# Mutating a minibinder against a Roadblock/LAMTOR2 domain

An arginine on one of the target's helices marks this site: its long side chain lies against a binder isoleucine, while its charged tip meets acidic residues. The target is a Roadblock/LAMTOR2 domain-containing protein from the TACK group, possibly a single domain of it.

Target sequence: MSKVTVTRKKLEELLEDLEKRSDITASALVTRDGLVMASALPKDVDEDAISAMAGMMLGLGNRVGTVLKRGSVEQVIINGRDGFAILTDCGQAVLIALAPSEAKLGILLYEMKETANMVKNMFR

Starting minibinder sequence: MSEIDKEISALTKKVKEIKEKYEKEIVETGDEELYEAFLEEVEEKADEYLSPEYKGTSTYKFGKELALILADKLGEELLERAKEKKKQ

This is the structural model for those sequences.
Amino acid sequence: MSKVTVTRKKLEELLEDLEKRSDITASALVTRDGLVMASALPKDVDEDAISAMAGMMLGLGNRVGTVLKRGSVEQVIINGRDGFAILTDCGQAVLIALAPSEAKLGILLYEMKETANMVKNMFR
Amino acid sequence: MSEIDKEISALTKKVKEIKEKYEKEIVETGDEELYEAFLEEVEEKADEYLSPEYKGTSTYKFGKELALILADKLGEELLERAKEKKKQ
């Protein structure tokens, strides 16, 4: 197994661990251009739809943050009727997670920031 | 957005172009040497696209690894498609 394949599999393990220790049911790490680097998604989740929207949402979040003088975006939260979708800045990538309505938002945000930091530390 | 961020974005788009160059033959043959050639070409383009003045920075390291990880995922998907085609 090549070094890059080992690294990619480690990213998948980080996503799986995030899902095991929290109410997150699906997660992915995508490029800022919406291309999937790693995922831990149920089969019924449309990977391409999530990744395409993630890049657009984080980019819009950055523009809104700049205009409103809130700085660079750290997290975008979509609180829908059927659950949460959370995007977290991960440097050159975006961490995406889905969680049910019953999840505690504060815990979700904390766990996603921790996972994003782990990803960034892998490339220090 | 810094210049290195723009270079990384251009590189990830280039990975998709390089994938298209190899896609049909990898899917038809399942040839792992073509998969390795695809990854080697991505690494060469990373060295070409990313300005040397950023070498040693975390952003450069992450950007180069990001392109390689993306290429690895895409290449494995092509090999998996070849495997499925042979079962049919």

Every binding call here is a prediction from a modeled interface, with neither structures nor outcomes measured.

The arginine is Arg8. At the start, helix 3 of the 88-residue binder runs past it and over the target's nonpolar Leu11, Leu35, Met37 and Phe123, while helix 1 meets target Asp33, Leu35 and Gln92. Each candidate is made from the working design, the best so far, and compared with it.

## Candidate 1: E65N

E65N, in binder helix 3, is expected to enhance affinity and is carried forward. The shorter, neutral asparagine rests against target Phe123, as the glutamate does. Elsewhere, binder Ser9 loses its hydrogen bond to target Asp33, and binder Lys61 loses its hold on target Phe123 and the Arg124 backbone. These losses do not explain the gain.

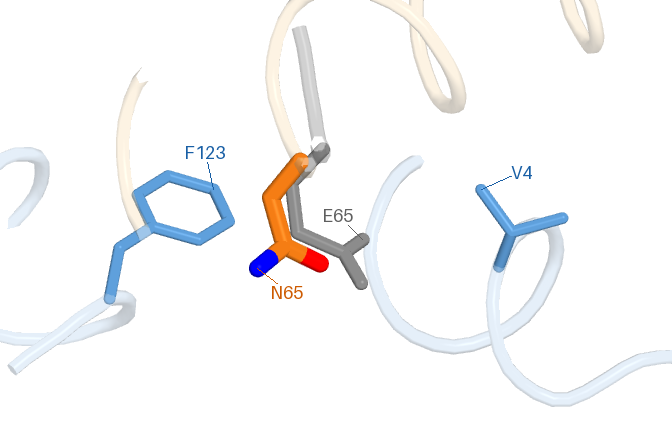
E65N beside target Val4 and Phe123, with the old side chain in gray, the new one in orange and target residues in blue. Each close-up shows one of several predicted models, with close polar atoms joined by dashes; the text goes by what most predictions agree on, which may be fewer bonds.

## Candidate 2: D72L

D72L is expected to reduce affinity sharply. In helix 3, Asp72 lies against target Val4 and Thr5, hydrogen bonds to Thr5 and forms a salt bridge with Arg8. With leucine, the binder cannot be placed reliably, plausibly because a hydrocarbon side chain can make neither polar interaction.

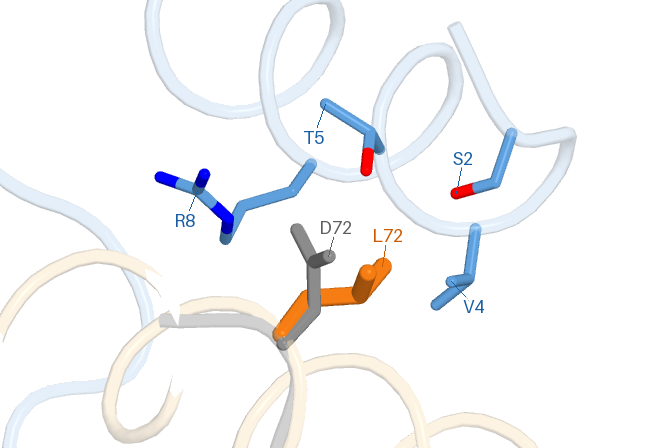
D72L laid onto the earlier design's pose, near target Ser2, Val4, Thr5 and Arg8.

## Candidate 3: E76L

A large reduction in affinity is expected from E76L, a turn further along helix 3. Glu76 forms a salt bridge with target Arg8, whereas the leucine variant has no trustworthy bound arrangement. A greasy side chain may be a poor match for this charged part of the site.

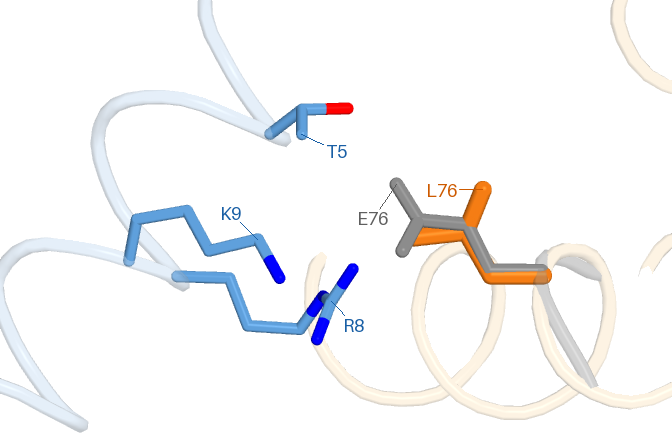
E76L superimposed on the earlier design's pose, with target Thr5, Arg8 and Lys9.

## Candidate 4: L66M

L66M is expected to enhance affinity, and it joins E65N in the working design. From helix 3, Leu66 touches target Met37 and Gln92; methionine keeps both and also reaches Thr31. Binder Ser9 regains its hydrogen bond to target Asp33. The longer, unbranched side chain may follow this surface more closely.

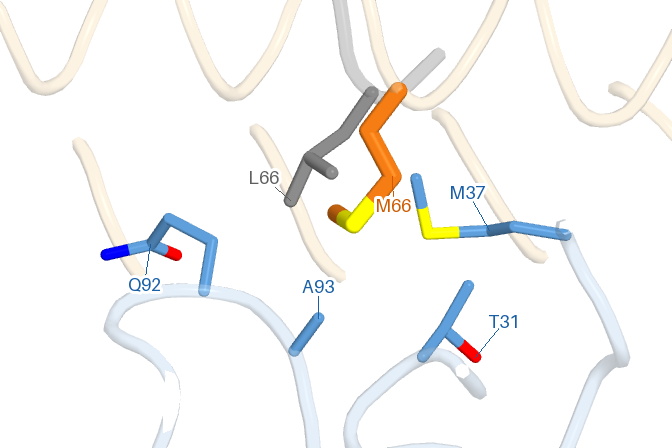
L66M among target Thr31, Met37, Gln92 and Ala93.

## Candidate 5: D5S

In helix 1, D5S is expected to reduce affinity greatly. Asp5 hydrogen bonds to target Gln92, and with serine the modeled complex becomes uncertain. Serine may be too small for this position, though there are no dependable new contacts to confirm that.

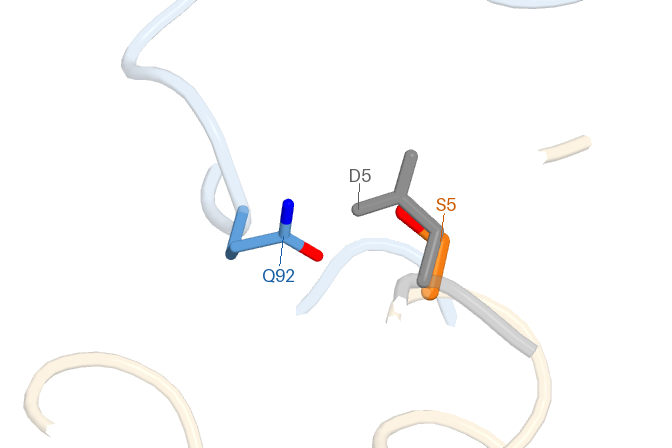
D5S next to target Gln92.

## Candidate 6: L70V

A large enhancement of affinity is expected from L70V, which enters the working design. Leu70, in helix 3, contacts target Leu35, while the smaller valine contacts both Leu35 and Met37. Its compact, branched shape probably lets the helix settle more snugly on this nonpolar patch.

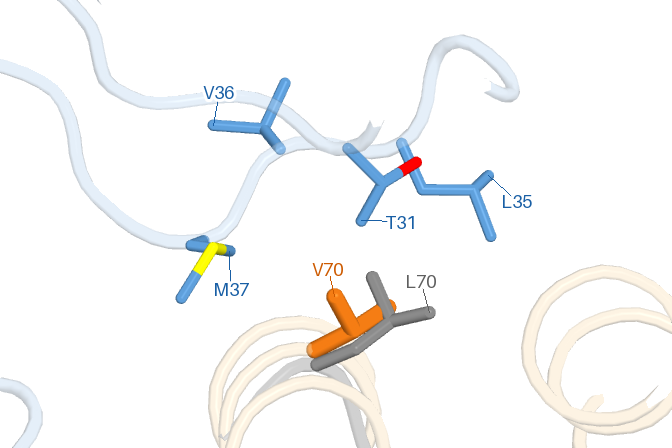
L70V with target Thr31, Leu35, Val36 and Met37.

## Candidate 7: F62I

F62I is expected to reduce affinity substantially. The Phe62 ring in helix 3 spans target Gly91, Gln92, Ala93 and Phe123, but isoleucine holds only Gln92 and Phe123. Binder Ile8 also parts from target Gln92. Hydrophobicity alone seems insufficient where a broad, flat ring can cover the target's loop.

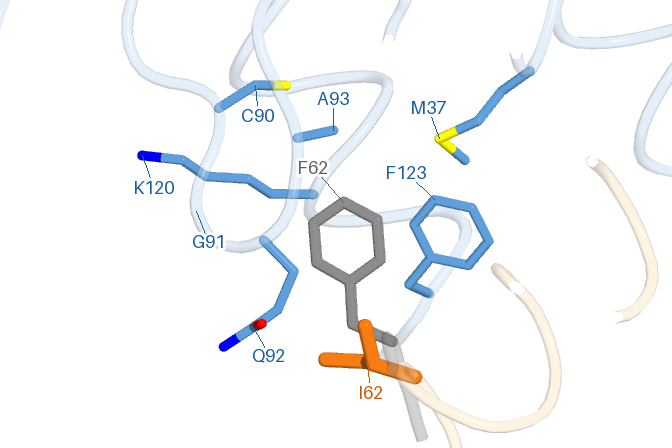
F62I amid target residues including Gly91, Gln92, Ala93 and Phe123.

## Candidate 8: E76D

Predicted affinity is essentially unchanged by E76D, so Glu76 stays. In the current working design, the glutamate forms salt bridges with target Arg8 and Lys9. The shorter aspartate pairs only with Arg8, suggesting that the link to Lys9 adds little.

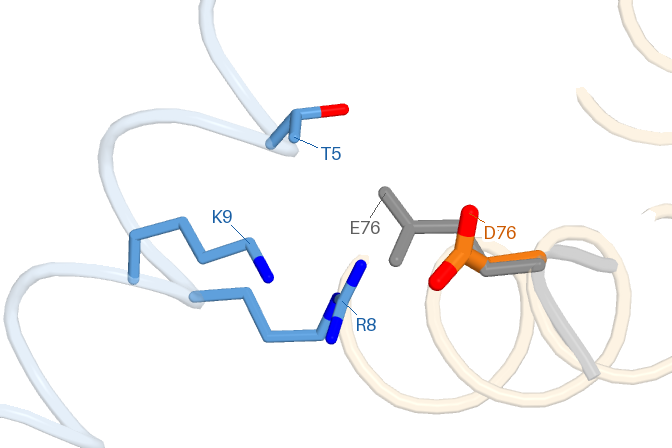
E76D near target Thr5, Arg8 and Lys9.

## Candidate 9: D5Q

D5Q is expected to leave affinity about the same and is not adopted. The aspartate's hydrogen bond to target Gln92 gives way to a glancing contact, and binder Phe62 picks up target Lys120. Neither that bond nor the negative charge appears essential, so their loss alone cannot explain the serine result.

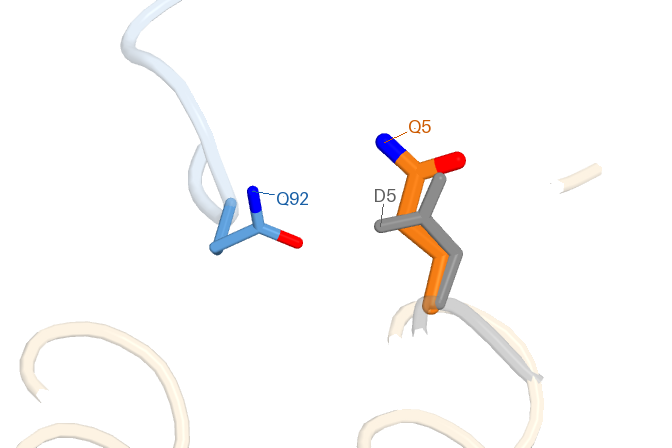
D5Q alongside target Gln92.

## Candidate 10: V70F

With V70F, expected affinity is greatly reduced. Valine touches target Leu35 and Met37, whereas phenylalanine, like the original leucine, meets only Leu35. Together these variants suggest a tight space in which extra bulk prevents a close fit.

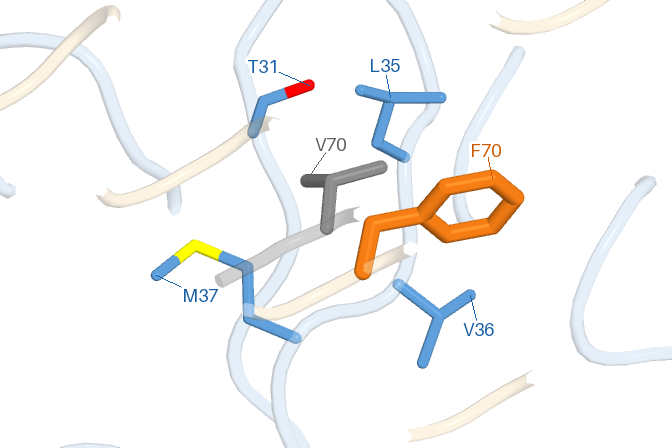
V70F facing target Thr31, Leu35, Val36 and Met37.

## Candidate 11: E76Q

No appreciable change in affinity is expected from E76Q, and the working design keeps its glutamate. Glutamine gives up the salt bridges to target Arg8 and Lys9 and only grazes Thr5 and Arg8. Since aspartate and glutamine are tolerated but leucine is not, polarity seems to matter more here than charge.

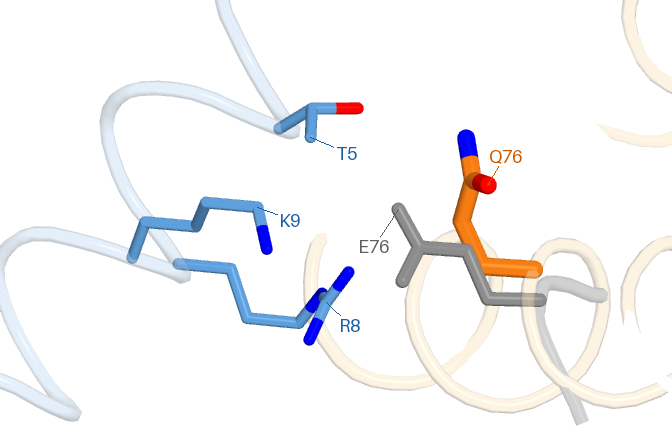
E76Q with target Thr5, Arg8 and Lys9.

## Candidate 12: K73L

K73L is expected to reduce affinity. Lys73, in helix 3, lies along target Arg8 and Val36 and forms a salt bridge with Glu47. Leucine preserves the packing but not the bridge, and binder Glu76 also loses its pairing with target Lys9. The missing Glu47 interaction is the likelier cause, since E76D sheds the Lys9 link without evident cost.

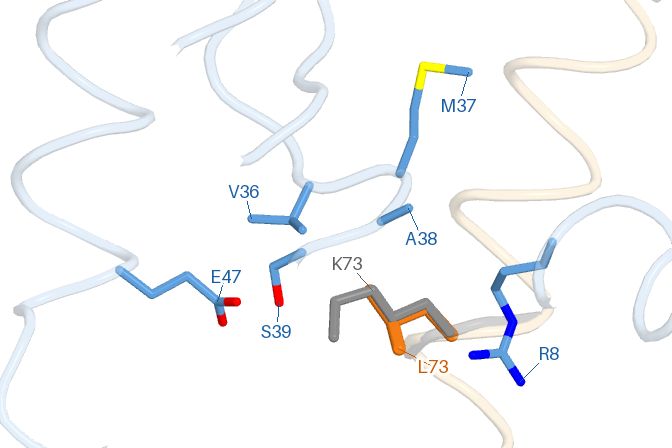
K73L among target residues including Arg8, Val36 and Glu47.

## Candidate 13: K61V

Expected affinity holds steady with K61V, which is not kept. Lys61, in helix 3, only brushes target Phe123 and Arg124, while valine sits against Phe123. Binder Phe62 meanwhile gains target Lys120 and loses Gly91. These shifts may offset one another or simply matter little.

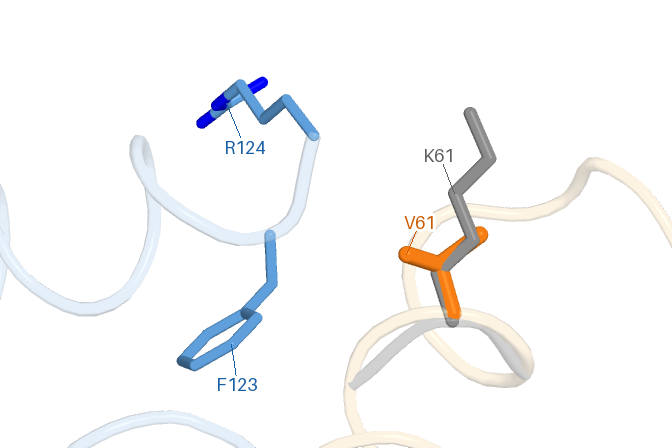
K61V beside target Phe123 and Arg124.

## Candidate 14: N65Q

N65Q makes little difference to predicted affinity, so Asn65 remains. Both amides rest on target Phe123. With the longer glutamine, binder Lys61 recovers its hydrogen bond to the backbone of target Arg124, to no apparent benefit.

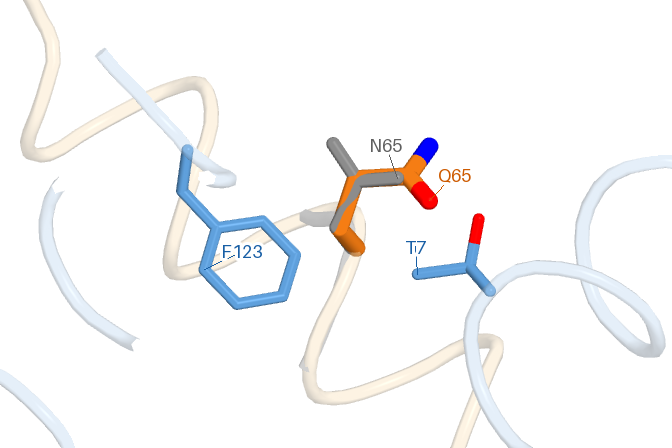
N65Q near target Thr7 and Phe123.

## Candidate 15: N65E

The reversion N65E is expected neither to enhance nor to reduce affinity, and Asn65 again stays. Contact with target Phe123 persists, and binder Lys61 hydrogen bonds to the target's Arg124 backbone. Asparagine's earlier advantage does not recur with Met66 and Val70 in the binder. It may depend on context, but the contacts do not show how.

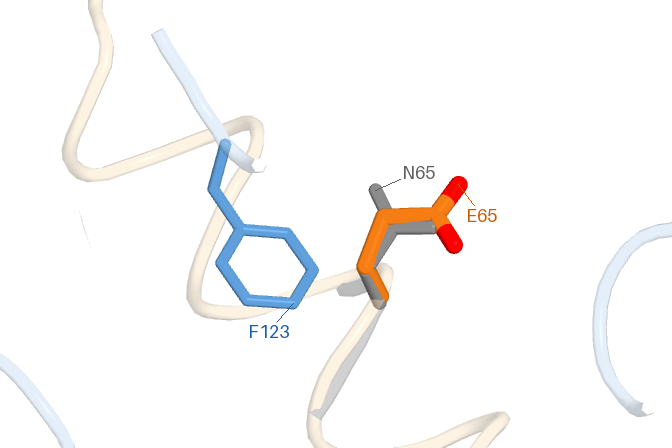
N65E against target Phe123.

## Candidate 16: Y35H

Y35H, in binder helix 2, leaves expected affinity level and is set aside. The tyrosine skims target Thr5, and histidine makes no lasting contact with the target. Although binder Met66 gains target Ala93, the mutated position looks peripheral to the interface.

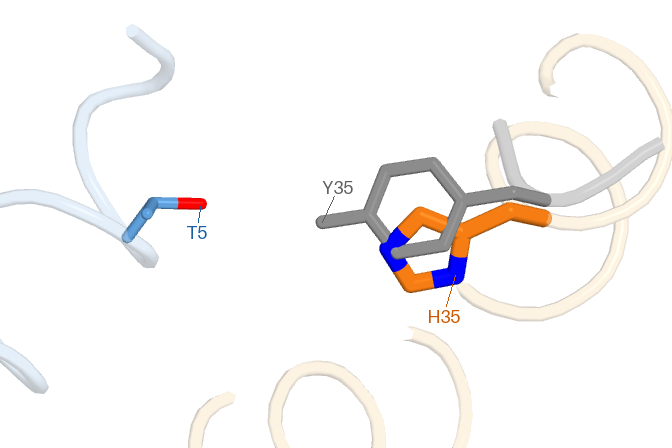
Y35H with target Thr5.

## Candidate 17: M66E

Reduced affinity is expected for M66E. Glutamate touches the same target residues as methionine, Thr31, Met37 and Gln92, so the contacts alone do not account for the drop. A likely cost is stripping water from a carboxylate where none of those partners offers a positive charge.

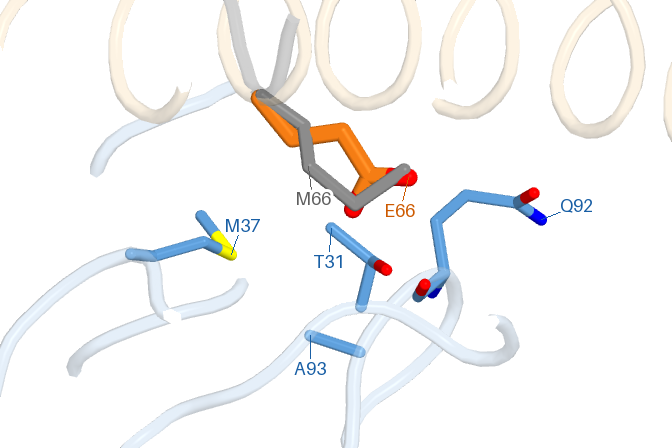
M66E among target Thr31, Met37, Gln92 and Ala93.

## Candidate 18: I69F

I69F is expected to reduce affinity severely. Ile69, in helix 3, nestles among target Arg8, Leu11, Met37 and Phe123. Phenylalanine keeps these and adds Val4 and Thr7, but binder Val70 loses target Met37. The ring may wedge the helix away from the surface, touching more while fitting less well.

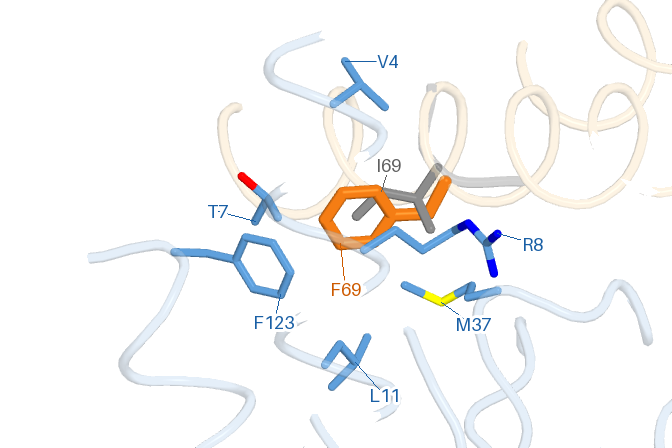
I69F surrounded by target Val4, Thr7, Arg8, Leu11, Met37 and Phe123.

## Candidate 19: L68K

L68K brings a steep reduction in expected affinity. Leucine and lysine alike make only marginal contact with target Val4, so the interface offers no explanation. Leu68 may help hold helix 3 against the rest of the binder, a role that a charged side chain would fill poorly.

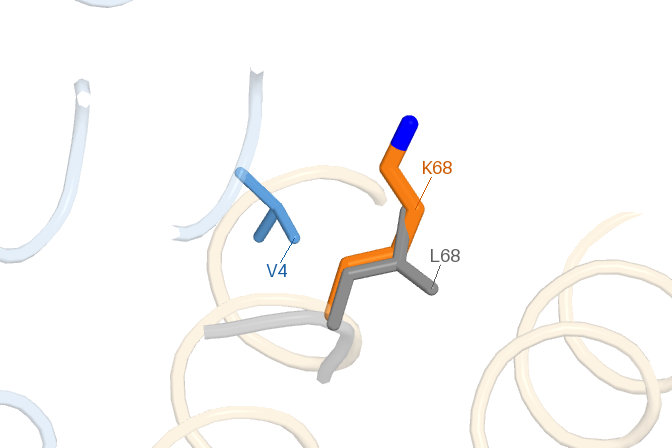
L68K near target Val4.

## The design with E65N, L66M and L70V

The best design overall is candidate 6, which carries E65N, L66M and L70V. Its predicted interface is confident, and its expected affinity is greatly enhanced over the start.

Final sequence: MSEIDKEISALTKKVKEIKEKYEKEIVETGDEELYEAFLEEVEEKADEYLSPEYKGTSTYKFGKNMALIVADKLGEELLERAKEKKKQ

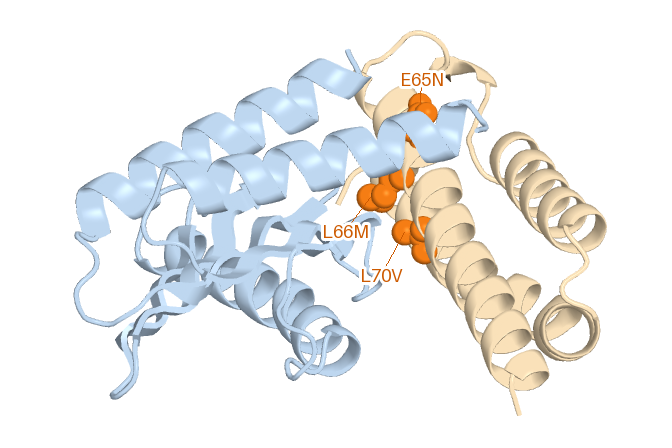
The whole final complex, with the target in pale blue, the binder in pale orange and the side chains of E65N, L66M and L70V as orange spheres.

## What this target wants from a binder

The predictions favor a helix with a carefully sized nonpolar face. On the binder, that means an aromatic Phe62 across the target's Gly91–Gln92 loop and Phe123, a flexible, uncharged Met66 over target Thr31 and Met37, Ile69 beside target Leu11, and a compact Val70 on target Leu35 and Met37.

Around this core, they favor polar partners: binder Asp72 for target Thr5 and Arg8, binder Lys73 for target Glu47, and an acid or amide at binder position 76. Binder position 5 accepts aspartate or glutamine, and Leu68 is best retained despite its slight contact. Binder positions 35, 61 and 65 tolerate the alternatives tried in the final background.

The predictions disfavor phenylalanine at binder positions 69 and 70, isoleucine in place of the ring at 62, glutamate at 66, lysine at 68, serine at 5, and leucine at 72, 73 or 76. Close fit and matched polarity appear to count for more than added bulk or hydrophobicity.